# Side-chain preferences at a nanobody interface with a cupin domain

A binder at this site must satisfy exposed loop backbone, hydrophobic strand residues and charges of both signs within one surface. The target is an (S)-ureidoglycine aminohydrolase cupin domain-containing protein from Burkholderiales, and the binder is a nanobody. All structures and binding outcomes here are predicted, not measured.

Target sequence: MVRRPLPFHTAATAAEPGGPAPERRLRGDPRFETLNHYTDPSGQFFSGVWSGGIGAWRVVYADHEEEFCQLLEGEVQLTDADGAQTRLKAGDAFVVPGGYQGVWENLTPVKKLYAIMILKETP

Starting nanobody: QVQLQESGGGLVQPGGSLRLSCAASGFTFSTSNMYWVRQAPEKGLEWVSTINGNRGDTYYKESVKGRFTVSRDNAKNTLYLQMNSLKPEDAAQYYCATVLLDDDNRFRRYRGQGTQVTVSS

Predicted structure:
Amino acid sequence: MVRRPLPFHTAATAAEPGGPAPERRLRGDPRFETLNHYTDPSGQFFSGVWSGGIGAWRVVYADHEEEFCQLLEGEVQLTDADGAQTRLKAGDAFVVPGGYQGVWENLTPVKKLYAIMILKETP
Amino acid sequence: QVQLQESGGGLVQPGGSLRLSCAASGFTFSTSNMYWVRQAPEKGLEWVSTINGNRGDTYYKESVKGRFTVSRDNAKNTLYLQMNSLKPEDAAQYYCATVLLDDDNRFRRYRGQGTQVTVSS
Repeated sequence: MVRRPLPFHTAATAAEPGGPAPERRLRGDPRFETLNHYTDPSGQFFSGVWSGGIGAWRVVYADHEEEFCQLLEGEVQLTDADGAQTRLKAGDAFVVPGGYQGVWENLTPVKKLYAIMILKETP
Repeated sequence: QVQLQESGGGLVQPGGSLRLSCAASGFTFSTSNMYWVRQAPEKGLEWVSTINGNRGDTYYKESVKGRFTVSRDNAKNTLYLQMNSLKPEDAAQYYCATVLLDDDNRFRRYRGQGTQVTVSS
């Protein structure tokens, strides 16, 4: 069985629409679109492209969930639980670590490249 | 709401066979990747097999390759695992699982309650 790289431009990925749950939405009515181009055979690693409209919503990352991001377009502000803020723009790469809770705000329409690992549950 | 219900576990002698079933509801089964995972008493959760949605490609943990066969019946929303040539090290609670994007576009893992497979001589 020969394993091969997957260029995203060759993937036949169906877009998955979405948006923040109403109870987590803080500003605007942002709409999401996820193109998850790759899932490993065991269902633990995901990679693709996400788009979202202008708005703000609360995010909660599970303890076993890690996300690498690179913004392709737009500008984002993350506000941590203690109020600290991080502003990120197109070209910037960052990690949202497991257990993160905060507010994600798209200051413009945003497109990001992502890789997500859902780790095994702790014993 | 997503529901997964495993069945078909039991007690078997080494070298024997079992066929597990998983009834699924609450999501689009035919296009979803489906997984078998297992947990033995002194081990963490272990991936066993995958069948992808649209193409039906199958993948196996190396230690079960050639002995286990995963399949699906999309008309019945049912996932199967045929387990042949069972060994004592295959004894575990077996779970049917999937990973879906939920309403807030986060990946969520769903797993049933499991069915016990016991292999004893």

Numbering is sequential along each chain and follows no antibody scheme. Each candidate edits the current lead, initially the starting nanobody, and is compared with it.

## CDR2 and CDR3 at the target's loops

Y59I replaces a CDR2 tyrosine that rests against target P41. The candidate ranks lower. Isoleucine still touches the proline, so the contacts alone do not explain the result, although a flat aromatic ring may cover proline better.

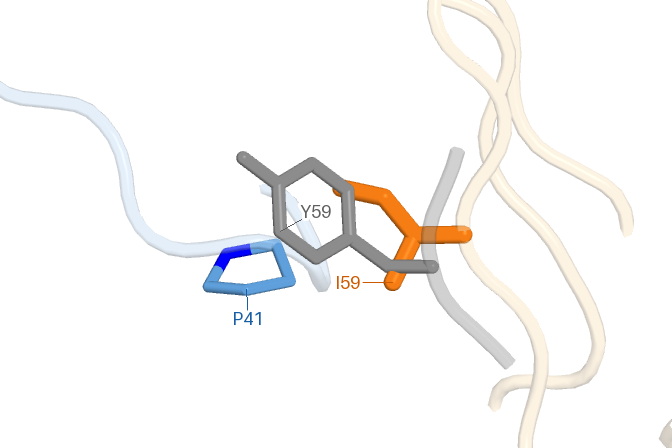
Y59I beside target P41, with the old side chain gray, the new one orange and target residues blue. In every panel, a dashed line is a polar contact in that particular model; the description keeps to bonds found in a majority of the models.

D104E lengthens a CDR3 aspartate that forms a salt bridge with target R24. The edit is predicted to improve binding, and this candidate becomes the current lead. Glutamate keeps the bridge, contacts target P20 and A21, and hydrogen-bonds to the A21 backbone. The extra methylene probably lets it reach this loop without giving up the charge pair.

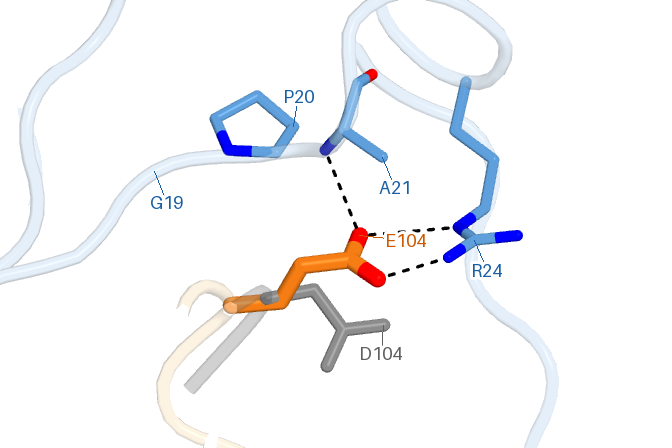
D104E with target G19, P20, A21 and R24.

R109Y changes a CDR3 arginine that lies against target I118, E121 and P123 and pairs with the charge of E121. The ranking is about the same, and the edit is not kept. Tyrosine only grazes target K120, while binder F107 gains contact with target I118. The salt bridge appears dispensable.

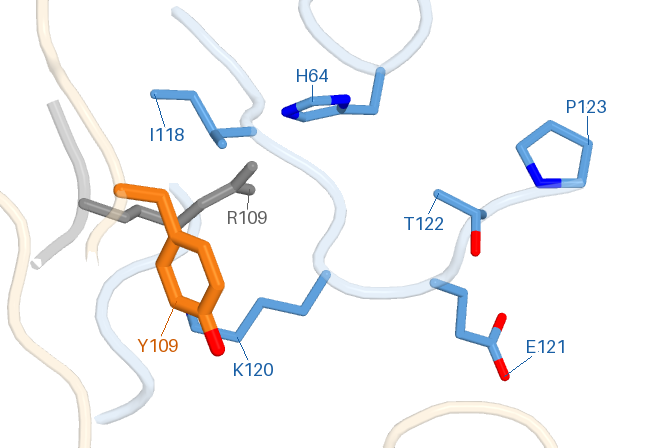
R109Y with target H64, I118 and K120 through P123.

N105G removes a CDR3 side chain at a position that touches target F32 and hydrogen-bonds to T34 and the E16, P17 and T34 backbone. Predicted binding is essentially unchanged, so the current lead stays. Glycine merely brushes target T34 and I116, and the contacts do not explain why the loss costs so little.

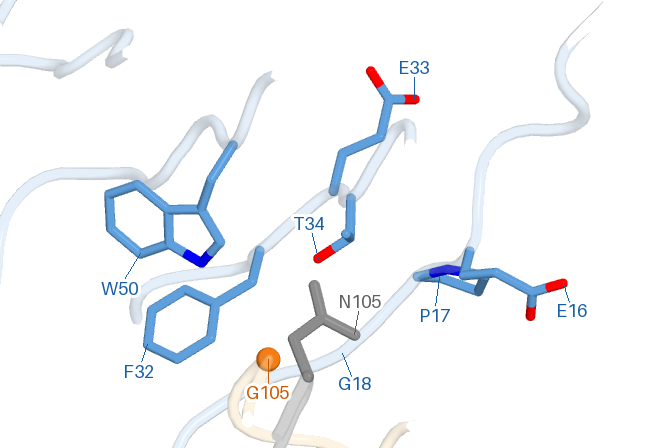
N105G with target E16 through G18, F32 through T34, and W50.

## Around the target's P41 loop

Y35V shrinks a CDR1 tyrosine that contacts target S42, G43 and P123. This candidate performs comparably in silico and is not carried forward. Valine makes only marginal contact with target P41, suggesting that the ring contributes little in this setting.

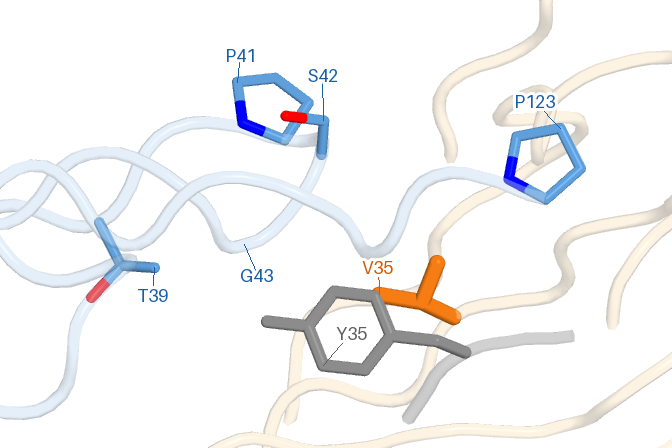
Y35V with target T39, P41, S42, G43 and P123.

T50L replaces a CDR2 threonine that touches target P41 and hydrogen-bonds to its backbone. The result is a poorer predicted binder. Leucine retains the contact but loses the hydrogen bond, and its larger, nonpolar side chain may fit badly beside exposed backbone.

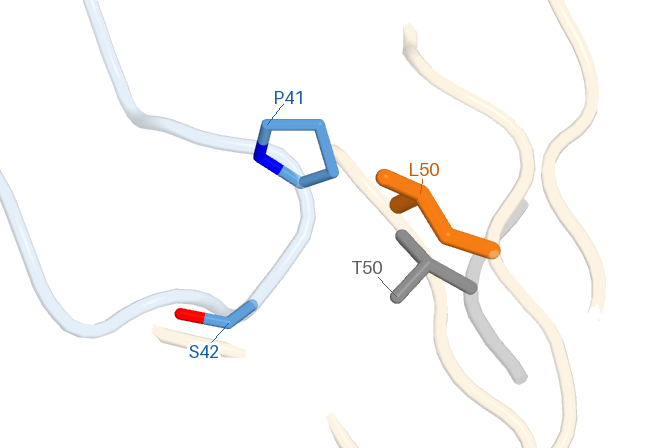
T50L with target P41 and S42.

Y35F and E104R are made together. Binder Y35 contacts target S42, G43 and P123, while binder E104 engages target P20, A21 and R24. The pair underperforms in silico. F35 keeps the tyrosine's contacts and adds target P41. R104 hydrogen-bonds to the backbone of target V60 but places a positive charge beside R24. Repulsion is a plausible cause, although neither edit is isolated.

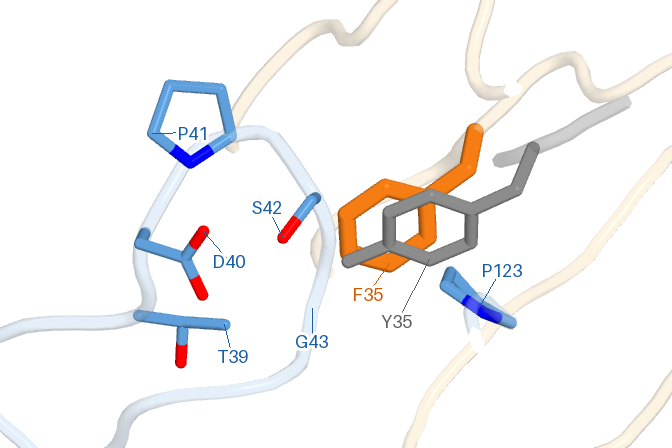
Y35F with target T39 through G43 and P123.

## The charged stretch of CDR3

D103R reverses the charge of a residue whose backbone hydrogen-bonds to that of target G19. The candidate ranks about level with the current lead, which is retained. The same bond persists with arginine, consistent with an interaction that depends little on the side chain.

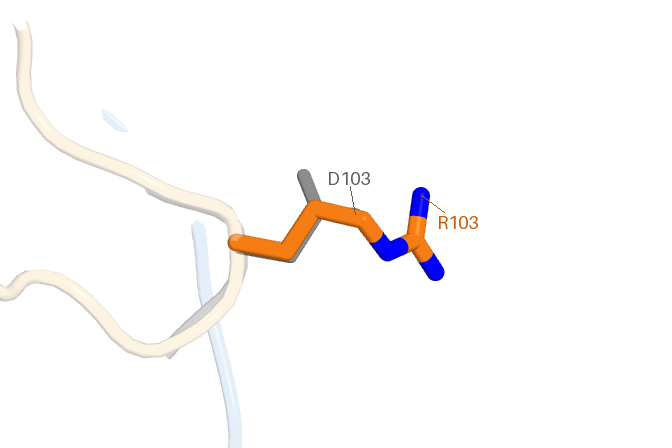
D103R, with no target residue near enough to be drawn.

R106G removes an arginine that forms salt bridges with target E65 and E67 and both contacts and hydrogen-bonds to Y61. The edit is predicted to impair binding severely. The glycine variant cannot be placed on the target with confidence. Arginine probably anchors CDR3 at this acidic patch, though added loop flexibility could also matter.

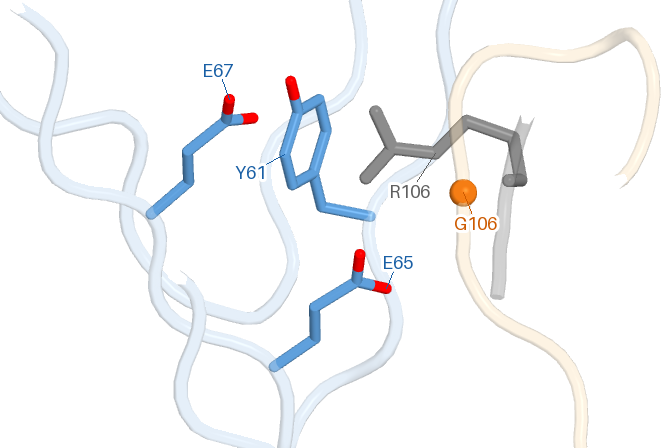
R106G with target Y61, E65 and E67.

Y59R with E104I alters both the tyrosine against target P41 and the glutamate at target P20, A21 and R24. This candidate ranks far lower. R59 still touches the proline but sits near the like charge of target R3. I104 contacts target P20, R24, W57 and V59 without a salt bridge, and binder D103 pairs with R24 instead. Either edit could be responsible, through repulsion or through loss of a well-placed ring or carboxylate.

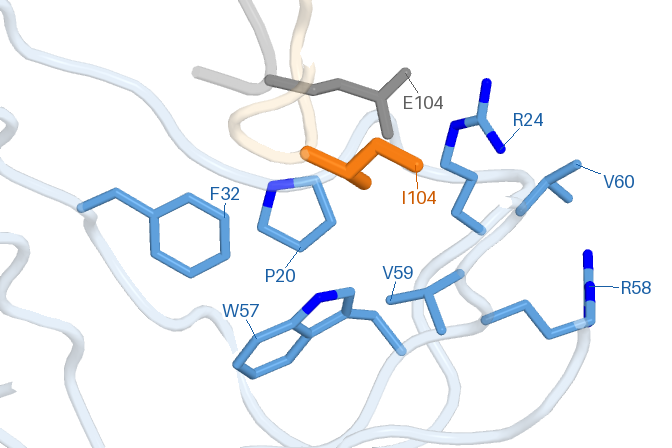
E104I with target P20, R24, F32 and W57 through V60.

## The CDR2 side of the interface

T50R puts a long, charged side chain in place of the threonine bonded to the backbone of target P41. It underperforms the current lead in silico. Arginine hydrogen-bonds to the backbone of target T39 and D40 and touches P41, but binder Y59 loses its contact with that proline. Taken with T50L, this suggests that bulk is unwelcome here even when it brings hydrogen bonds.

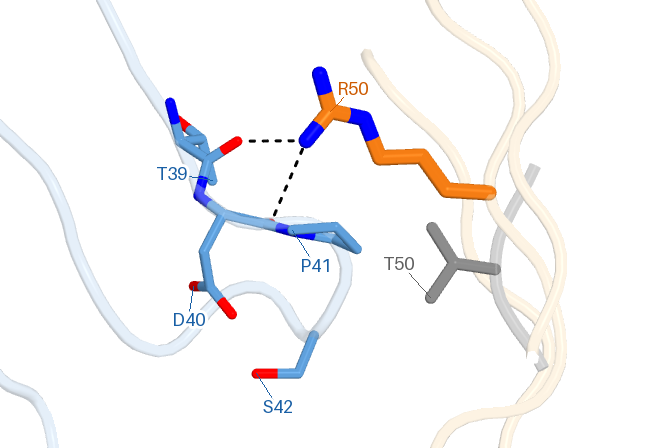
T50R with target T39 through S42.

R55G is combined with N105G. Binder R55 has no persistent target contact, whereas N105 engages target E16, P17, F32 and T34. The ranking hardly moves, and neither edit is kept. G105 again only skims target T34 and I116, and neither removed side chain appears essential.

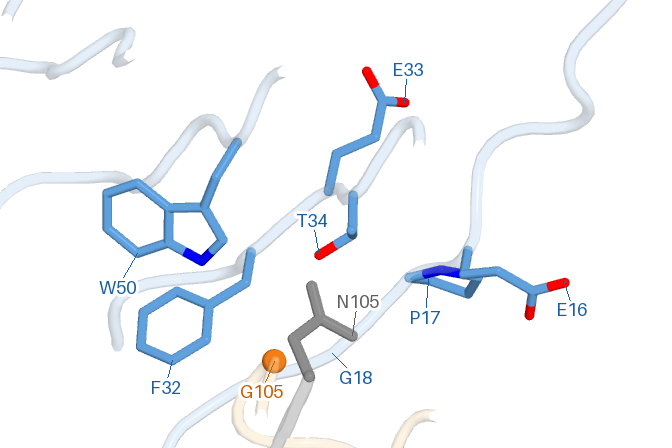
N105G in the paired candidate, with target E16 through G18, F32 through T34, and W50.

N52F replaces a CDR2 asparagine that makes no consistent contact with the target. The candidate is a better predicted binder and becomes the current lead. Phenylalanine reaches target P41, and the gain plausibly comes from laying an aromatic surface against the nonpolar proline ring.

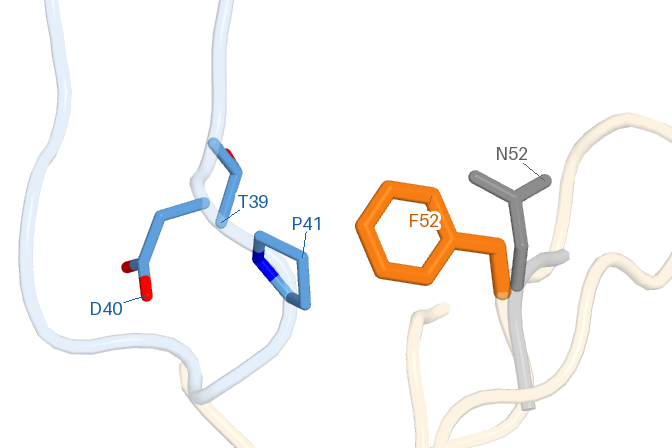
N52F with target T39, D40 and P41.

## The P41 loop and the target's C-terminal segment

N33Y and R109L change CDR1 and CDR3 together. Binder N33 only grazes target T39, while R109 contacts target I118, E121 and P123, hydrogen-bonds to H64 and the E121 backbone, and forms a salt bridge with E121. The pair outperforms in silico, and both edits enter the current lead.

Y33 lies against target T39, S42 and G43 and hydrogen-bonds to the D40 backbone, while L109 meets target H64 and L119. The pose shifts, bringing binder framework residues V37 and L45 onto target L119 and moving binder T50 from target P41 to S42. Better loop coverage and burial of L119 may both contribute, but neither edit can be credited alone.

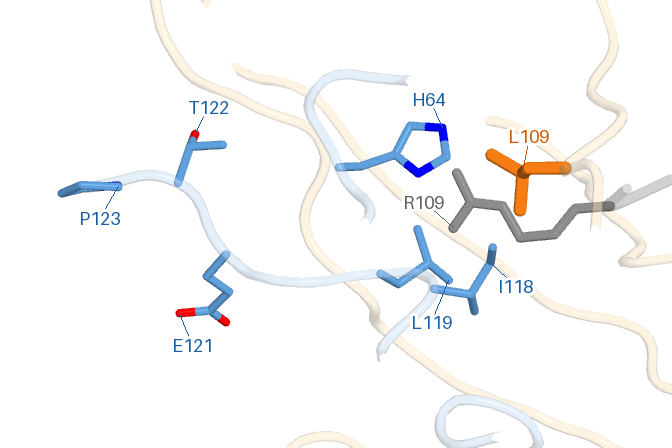
R109L with target H64, I118, L119 and E121 through P123.

T50N and Y59N replace the threonine now hydrogen-bonded to the backbone of target S42 and the tyrosine covering target P41 and S42. Together they give a much poorer predicted binder. N50 bonds to the backbone of both target residues, and N59 to that of P41, while binder W47 loses contact with target S42. The added hydrogen bonding apparently fails to replace aromatic packing, although the edits are not separated.

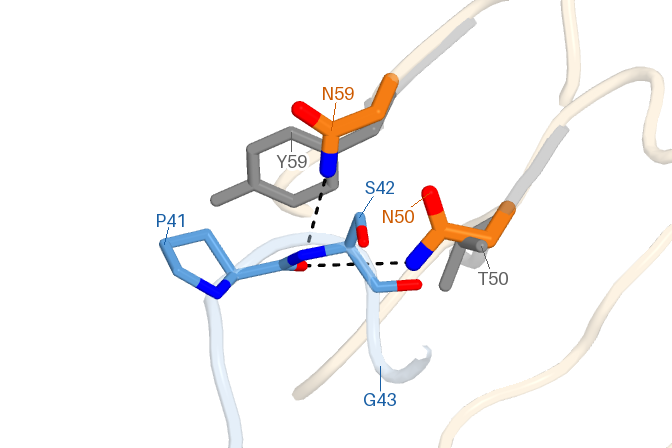
T50N and Y59N with target P41, S42 and G43.

F107M with L109W changes the phenylalanine seated among target N36, F46, Y114 and I116 and the leucine against target H64 and L119. The combination ranks far lower. M107 retains only target N36 and F46, while W109 contacts target G43 and P123 and hydrogen-bonds to the G43 backbone. The pose shifts, and binder Y33 loses its hold on target D40, S42 and G43. Poorer filling by methionine, displacement by the bulky tryptophan, or both may be responsible.

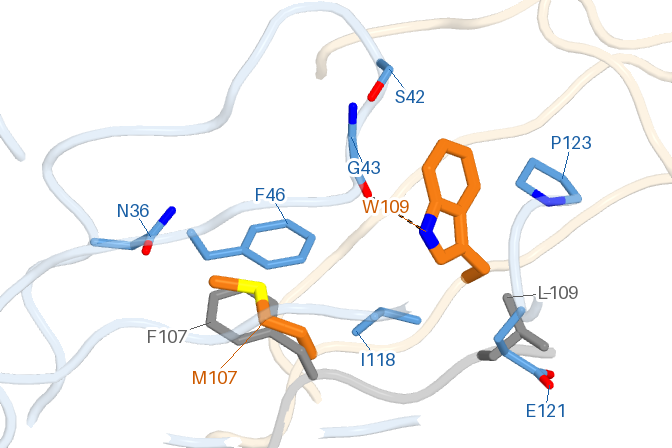
F107M and L109W with target N36, S42, G43, F46, I118, E121 and P123.

## The interface as a whole

The best design carries N33Y, N52F, D104E and R109L. It ranks far higher than the starting nanobody, and its interface is predicted with confidence.

Final nanobody: QVQLQESGGGLVQPGGSLRLSCAASGFTFSTSYMYWVRQAPEKGLEWVSTIFGNRGDTYYKESVKGRFTVSRDNAKNTLYLQMNSLKPEDAAQYYCATVLLDDENRFRLYRGQGTQVTVSS

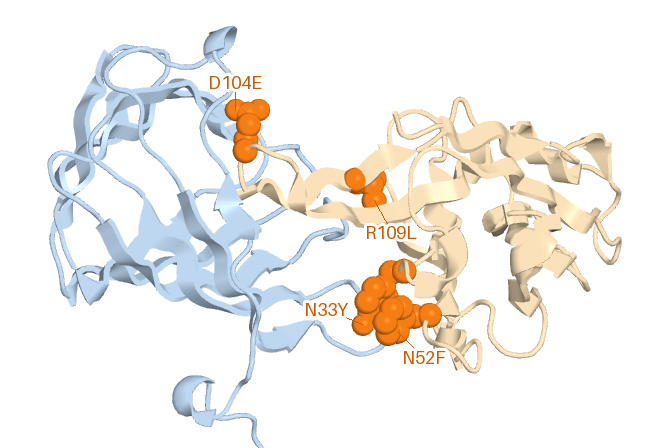
The final complex, with the target pale blue, the binder pale orange and side chains that differ from the start as orange spheres.

In CDR3, the predictions favor arginine at 106 against target Y61 and E65, and glutamate at 104 to reach both target R24 and the P20–A21 loop. On the evidence of paired edits, they also favor phenylalanine at 107 against target F46, Y114 and I116, and leucine at 109 beside target H64 and L119.

Around the target's P41 loop, they favor aromatic residues at binder positions 33, 52 and 59, with a compact threonine at 50. Support for Y33 comes only from a paired edit, and F52 is not among the final pose's contacts, so its role after the shift is uncertain. Binder positions 35, 55, 103 and 105 each tolerate a substitution before that shift.

The predictions argue against removing the arginine at 106, placing bulky residues at 50 or giving up the ring at 59. Less directly, they discourage losing the negative charge at 104 and combining methionine at 107 with tryptophan at 109.